The target is large ribosomal subunit protein eL18 from Thermoprotei.

Target sequence: MRRVVTTNETMIETLRLLRSKAREKPVWGRVAELLSRPARRRPQVNLSKINRYASDGDFIIVPGKVLGTGKLNKKVTVAAFTFSAKAAQQITSAGGRILTLRDAVNEVQDYTKVKVLV

Starting nanobody, numbered sequentially along the chain: DVQLQESGGGLVQAGGSLRLSCAASGSDDPLLVMGWWRQAPGKEREFVARILGGVRTTLADSVKGRFTISIDSAENTLALQMNRLKPEDTAVYYCFAESEYRYWGQGTQVTVSS

In silico complex, binder last:
């Protein structure tokens, strides 16, 4: 039998989950669409952009990578496909949390606080 | 490619402790998720613990309060501290790492006797 072990198991599992949840909350369908783009076209969002658009307590979704450039002084939850080490440290140091996109699907409680940044 | 090498397994009495370690090599890119899964004889592999971005930990309910996962930044190794071990914890413990790809170690046997 031909089996192709995809080179991106994480992407496949993430997209499957997001798409399964899109019927309940359309935002997850939007996130899946953005994440499914070719790698060179996926969102890359730095801390300065998060700091500019976020308010304390926001749930930020980046359907791509969070970069460590810039400064973050707001307490936010940030979910992304991947993070640089610097970004993860700065978000946590500001009192916030990092999540994978798969974790975020079960952790969002107030969808009015959700912001998708690209 | 990333290579993962586990160590620290062995035989221990119920109520005892072990510390597992996992060394990662072969990648210059940061690994987003590192963690541990285990597989008991005749059972499916099950999640034990993970650490995201070096800072956010998640543990399976069956090990909460007994196991702690951490990164030793000086040695760049993943650790699993296992306390108050039970015979049910007997399994092969696999280190895993995940970025865009998922990597597995070869496993280390933990045996907890009554």

All structures and outcomes here are computed, and none comes from a measurement.

## Trial 1: Positions 52 and 53

What does L52W+G53E do in the binder's CDR2?

Computed binding goes down sharply. Leu52 originally rests against target Ile98, Leu99 and Thr100, while Gly53 grazes target Ala88 and Ile98. The variant cannot be placed reliably. Extra bulk or charge may suit this largely nonpolar patch poorly, and the starting sequence remains the working design.

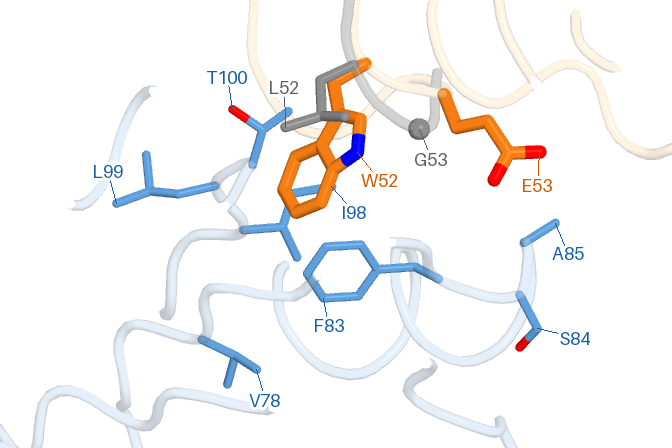
L52W+G53E is laid onto the earlier pose near target Ile98, Leu99 and Thr100, with old side chains gray, new ones orange and target residues blue. In every panel, a dashed line is a polar contact in that particular model; the description keeps to bonds found in a majority of the models.

## Trial 2: Position 98

How does E98W in CDR3 fare?

It is disfavored by the calculation. Binder Glu98 makes a hydrogen bond to target Thr10 and a salt bridge to target Arg102. Tryptophan yields no dependable docking, plausibly because a large neutral ring cannot replace that charge pairing.

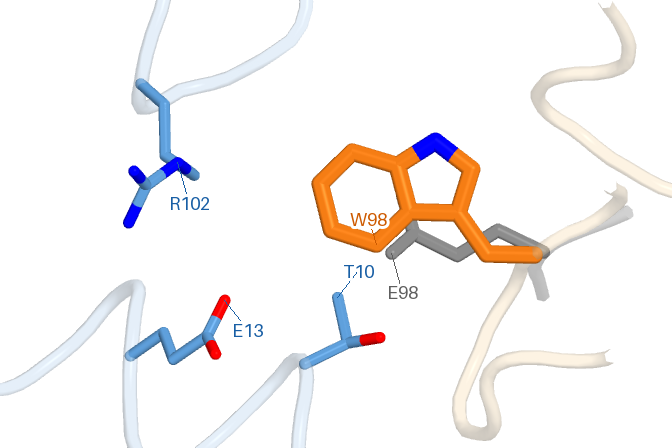
E98W is shown with target Thr10, Glu13 and Arg102.

## Trial 3: Positions 52 and 100

What happens with L52H+E100N, spanning CDR2 and CDR3?

The pair is predicted to be strongly deleterious. It makes binder position 52 more polar and removes the charge that pairs Glu100 with target Arg42. The resulting arrangement is uncertain, and the two effects cannot be separated.

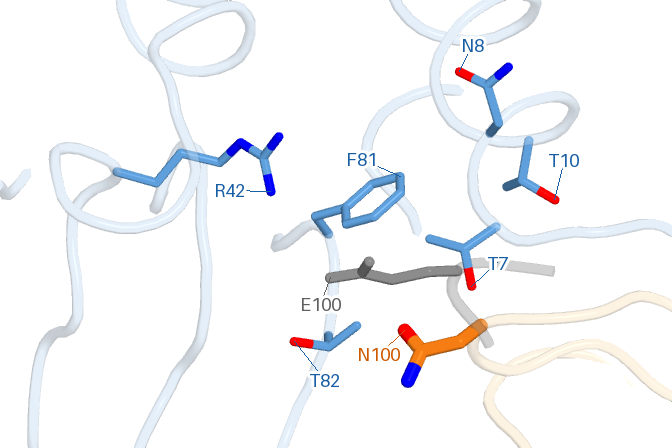
E100N appears among target Asn8, Thr10, Arg42 and Phe81.

## Trial 4: Positions 50 and 56

What comes of R50N+R56V in CDR2?

By the model, this variant is far less likely to bind. Binder Arg50 pairs with target Asp103, while Arg56 pairs with target Glu107 and lies along Ile98 and Leu99. Both replacements are shorter and uncharged, but with no trustworthy complex it is unclear which loss matters.

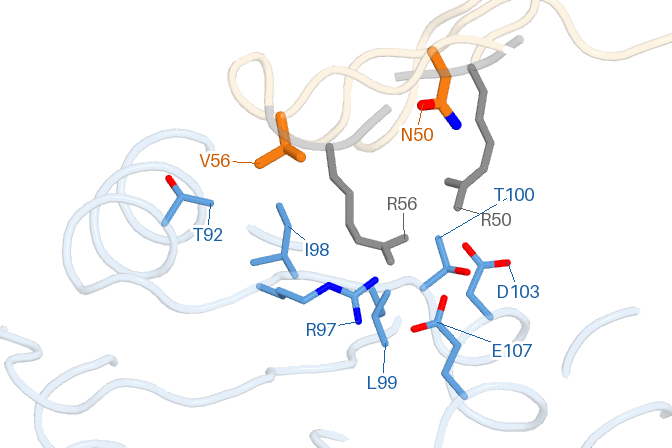
R50N+R56V is shown with target Arg97, Ile98, Asp103 and Glu107.

## Trial 5: Positions 50 and 100

How does the model respond to R50Y+E100K?

Computed binding falls steeply, and no clear binding mode emerges. The swaps give up salt bridges to target Asp103 and Arg42. Lysine would also bring a positive charge toward Arg42, so repulsion may contribute.

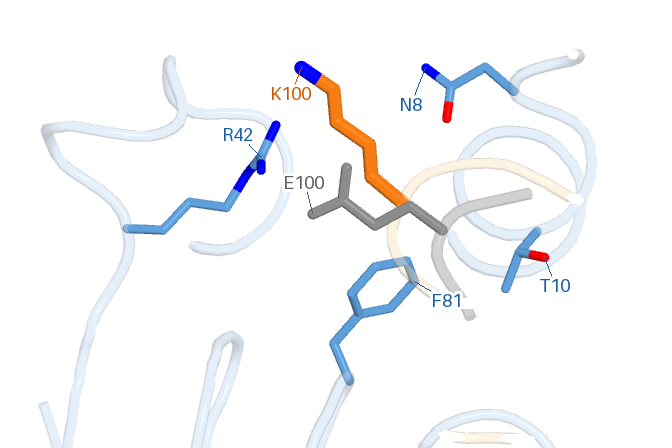
E100K is drawn beside target Asn8, Thr10, Arg42 and Phe81.

## Trial 6: Positions 56 and 98

What is the effect of R56N+E98T?

It is predicted to be deleterious. Asparagine and threonine can form hydrogen bonds, but cannot preserve the salt bridges to target Glu107 and Arg102. That explanation is tentative, since the variant's position on the target is unresolved.

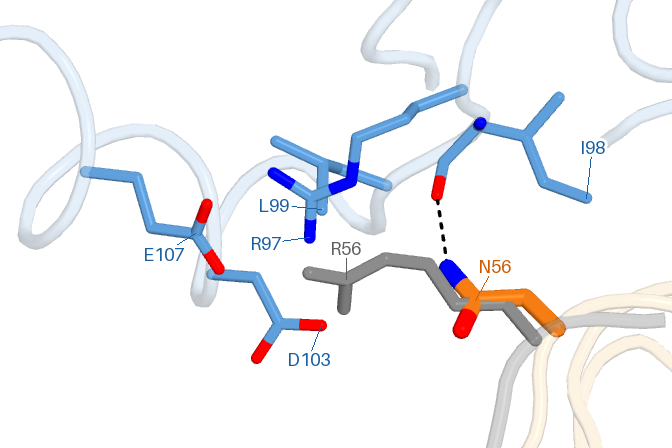
R56N is shown near target Arg97, Ile98, Leu99 and Glu107.

## Trial 7: Position 99

What does S99G do in CDR3?

Computed binding goes up, and the swap enters the working design. The hydrogen bond to target Thr10 survives because it uses the binder's backbone. Elsewhere, binder Val55 gains contact with target Gln89, and binder Arg56 loses contact with target Leu99. Glycine may let the loop settle more comfortably, though the contacts do not establish this.

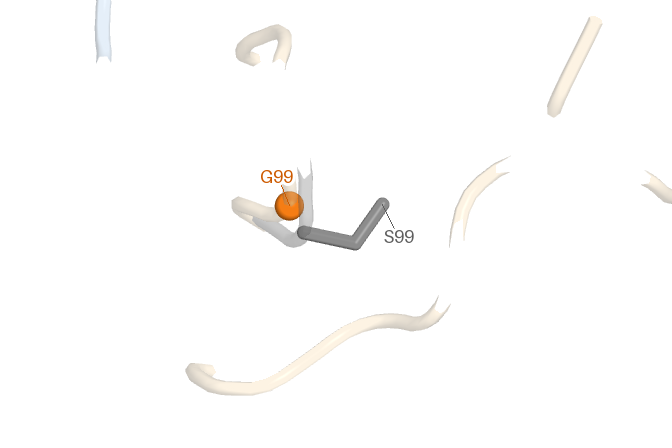
S99G is shown with no target residue close enough to draw.

## Trial 8: Positions 56 and 100

How does R56Q+E100L fare?

It is favored by the calculation, and both swaps are carried forward. Binder Arg56 sits near the like charge of target Arg97, whereas neutral Gln56 lies against Arg97 and Ile98 and hydrogen-bonds to the Ile98 backbone. Binder Leu100 gives up the salt bridge to target Arg42 and contact with Phe81, but meets Asn8 and keeps the backbone bonds to Thr10.

Relief of repulsion may outweigh these losses and others: binder Leu52 leaves target Thr100, Val55 leaves target Ile98, and Glu98 loses its hydrogen bond to target Thr10. Neither swap can be credited alone.

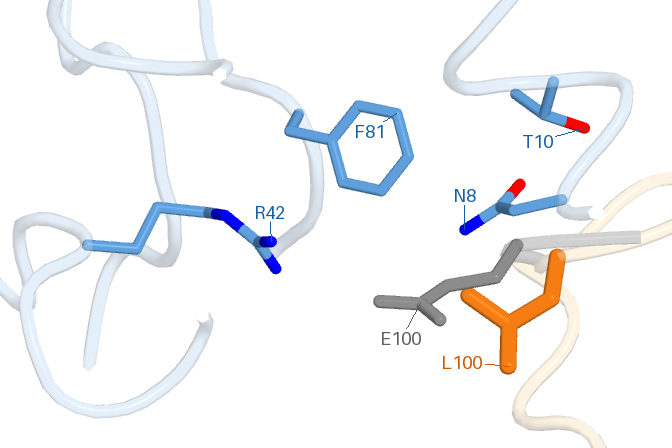
E100L appears with target Asn8, Thr10, Arg42 and Phe81.

## Trial 9: Position 101

What follows from Y101W in CDR3?

The swap is predicted to be neutral and is not kept. Tyr101 touches target Thr7 and Asn8 and hydrogen-bonds to the Thr7 backbone, while tryptophan leans on Asn8 and Glu9. Binder Gln56 replaces Val55 against target Thr92, and binder Glu98 loses contact with target Thr10. These exchanges appear to balance.

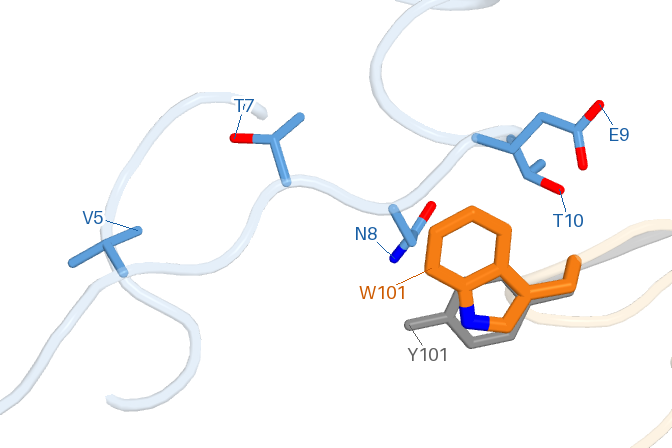
Y101W is shown along target Thr7, Asn8 and Glu9.

## Trial 10: Position 52

What happens with L52S?

The calculation strongly disfavors it. Binder Leu52 nestles against target Ile98 and Leu99, and with serine the model finds no convincing complex. This single swap suggests that nonpolar contact here is central, and that a small polar side chain cannot supply it.

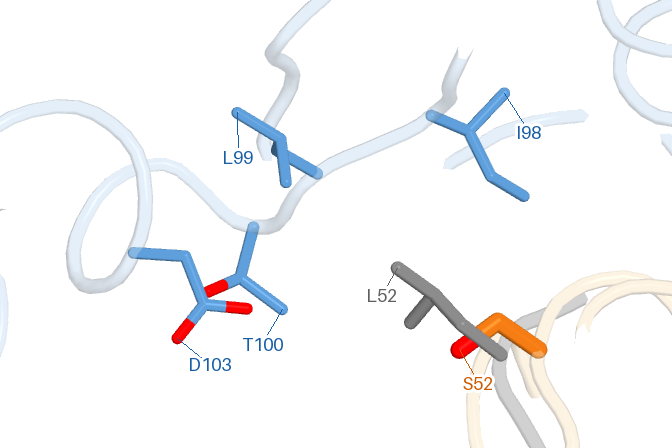
L52S is drawn with target Ile98, Leu99, Thr100 and Asp103.

## Trial 11: Positions 52 and 55

How does L52I+V55I in CDR2 turn out?

Computed binding goes down. Binder Ile55 keeps valine's contacts with target Ala88, Gln89 and Thr92, but Ile52 retains only target Ile98 and loses Leu99. Isoleucine branches closer to the backbone than leucine, so shape at 52 may matter, although a cost from Ile55 is also possible.

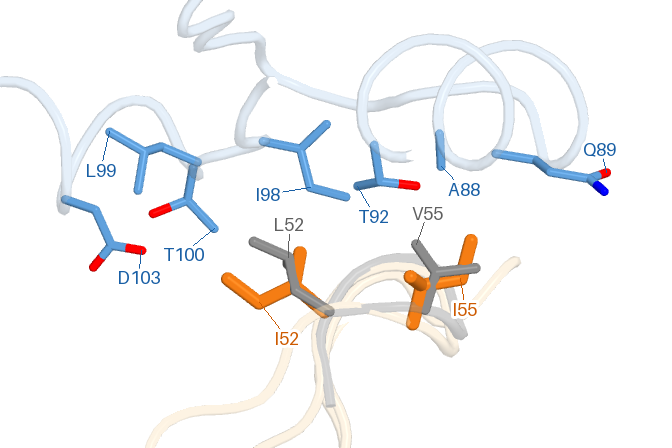
L52I+V55I is shown with target Ala88, Gln89, Thr92, Ile98 and Leu99.

## Trial 12: Position 50

What does R50Y do alone?

Computed binding is essentially unchanged, so Arg50 stays. A hydrogen bond replaces the salt bridge to target Asp103. Binder Arg102 trades a backbone bond to target Glu9 for one to Asn8, while binder Val55 and Leu100 lose contact with target Thr92 and Asn8, respectively. This tolerance points toward E100K as the problem in trial 5, though the background differs.

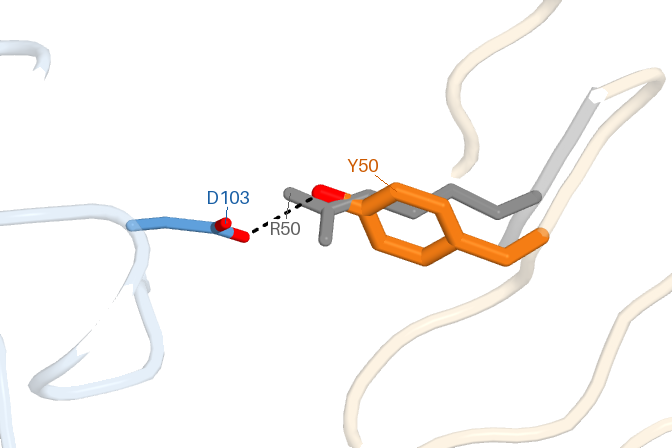
R50Y appears beside target Asp103.

## Trial 13: Positions 33 and 101

What comes of V33I+Y101D, in CDR1 and CDR3?

The pair is predicted to be beneficial and joins the working design. Binder Ile33 only brushes target Thr100, as valine does, and now also Arg102. Binder Asp101 exchanges the ring's packing for hydrogen bonds to the target's Thr7 side chain and Asn8 and Glu9 backbone, keeping the bond to the Thr7 backbone.

A carboxylate suits the exposed backbone amides at the start of a helix. This may outweigh the nearby negative charge of target Glu9 and the loss of binder Val55 and Leu100 contacts with target Thr92 and Asn8. Neither swap's share is isolated.

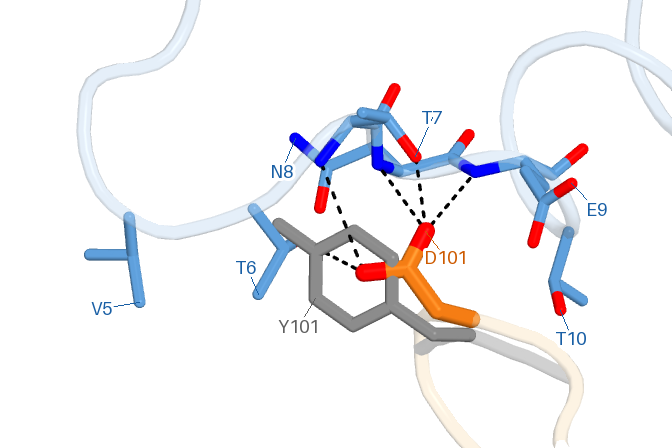
Y101D is shown along target Val5 through Thr10.

## Trial 14: Position 50

How does R50Q fare?

By the model, the variant is about as likely to bind, and it is not adopted. Gln50 loses the salt bridge to target Asp103 and finds no lasting partner, while binder Val55 regains target Thr92. The bridge therefore seems dispensable here.

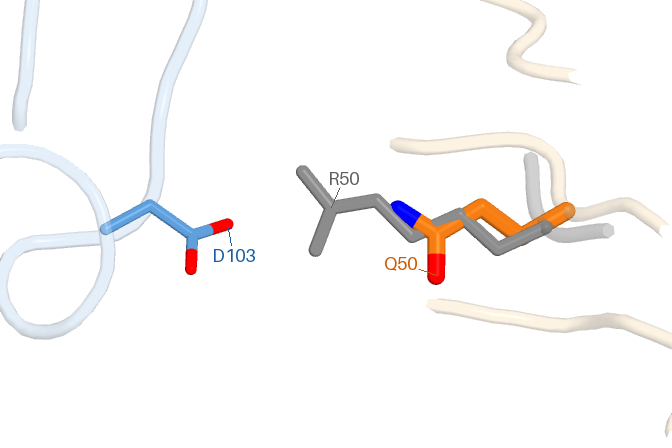
R50Q is drawn near target Asp103.

## Trial 15: Positions 55 and 56

What is the effect of V55T+Q56R?

Computed binding drops a long way. Binder Thr55 touches target Thr92 instead of Ala88 and Gln89. Arg56 pairs with target Glu107, but loses the Ile98 backbone bond and again approaches positive Arg97. Binder Leu52 gains target Thr100, while Asp101 loses its bonds to the target's Thr7 and Asn8 backbone. The added salt bridge apparently cannot offset the combined costs.

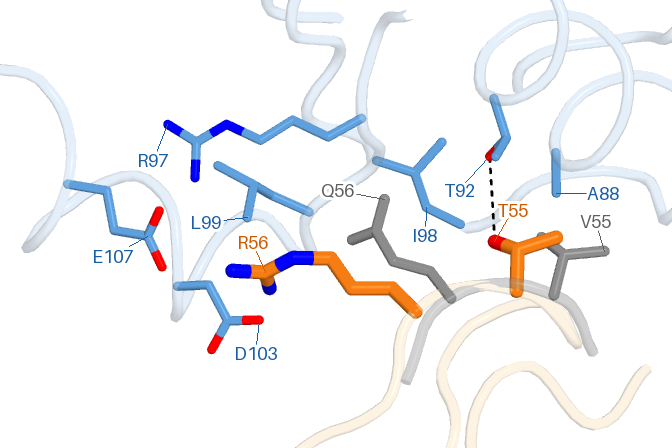
V55T+Q56R is shown with target Ala88, Thr92, Arg97, Ile98 and Glu107.

## Trial 16: Positions 32 and 50

What happens with L32T+R50H, in CDR1 and CDR2?

The pair is disfavored by the calculation. Binder Leu32 only skims the target around Thr82, and threonine adds a hydrogen bond to that residue. However, His50 loses target Asp103, and binder Asp101 loses its bond to the target's Thr7 backbone. Since R50Q is tolerated, the missing salt bridge alone is an unlikely explanation.

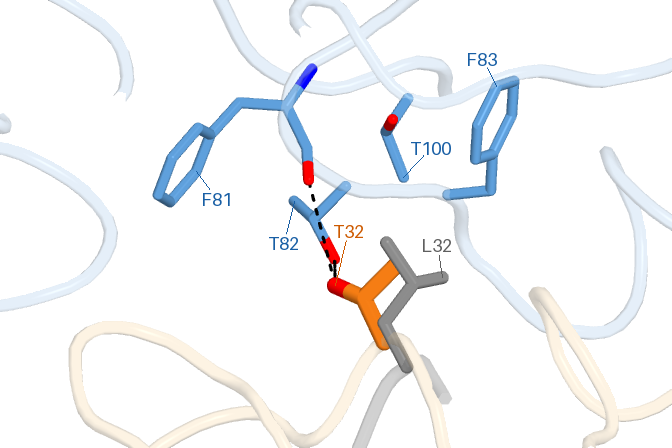
L32T appears with target Phe81, Thr82, Phe83 and Thr100.

## Trial 17: Positions 52 and 55

How does L52I+V55E turn out?

It is predicted to be highly deleterious. Binder Ile52 again misses target Leu99, and Glu55 leaves target Ala88 and Gln89, scarcely reaching Thr92. The drop exceeds that for L52I+V55I, on a different background, suggesting that position 55 suits a nonpolar side chain better than an acidic one.

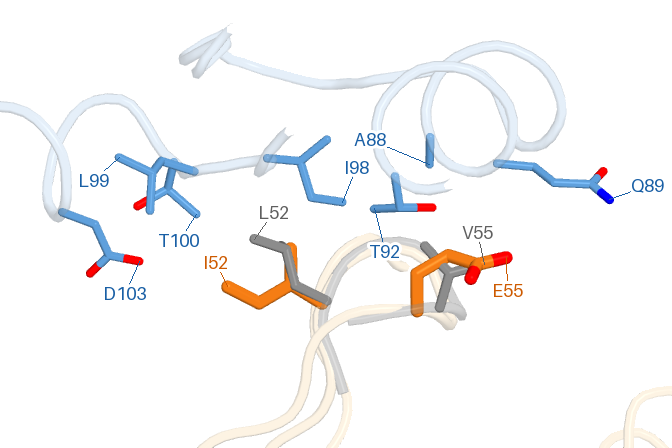
L52I+V55E is shown with target Ala88, Gln89, Thr92, Ile98 and Leu99.

## The resulting design

Which design comes out best?

The working design from trial 13, carrying V33I+R56Q+S99G+E100L+Y101D, has a confidently modelled interface and is predicted to be far more likely to bind than the start.

Final sequence: DVQLQESGGGLVQAGGSLRLSCAASGSDDPLLIMGWWRQAPGKEREFVARILGGVQTTLADSVKGRFTISIDSAENTLALQMNRLKPEDTAVYYCFAEGLDRYWGQGTQVTVSS

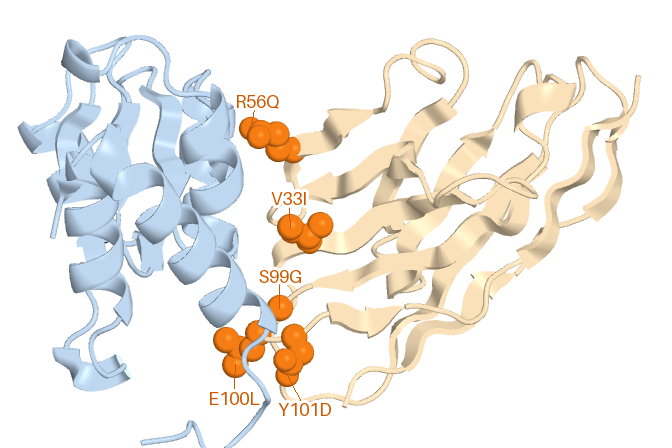
The whole complex shows the target in pale blue and the binder in pale orange, with side chains that differ from the start as orange spheres.

What does this target want from a binder?

In CDR2, the predictions favor leucine at 52 against target Ile98 and Leu99, the side chain best supported by a single-swap loss. Paired swaps point to compact, nonpolar valine at 55 against target Ala88 and Gln89, and neutral glutamine at 56 bonding to the target backbone beside Arg97. Binder position 50 is more forgiving, accepting arginine, tyrosine or glutamine.

In CDR3, they favor glutamate at 98 opposite target Arg102 and glycine at 99. Leucine at 100 and aspartate at 101 each arrive in a favored pair, with leucine ending up against target Phe81 and the loop hydrogen-bonding along target Thr7 to Thr10.

The predictions argue against serine at binder position 52 and tryptophan at 98. With less certainty, they also discourage reshaping Leu52, making position 55 polar, or placing positive charge at 56 or 100, near the target's arginines.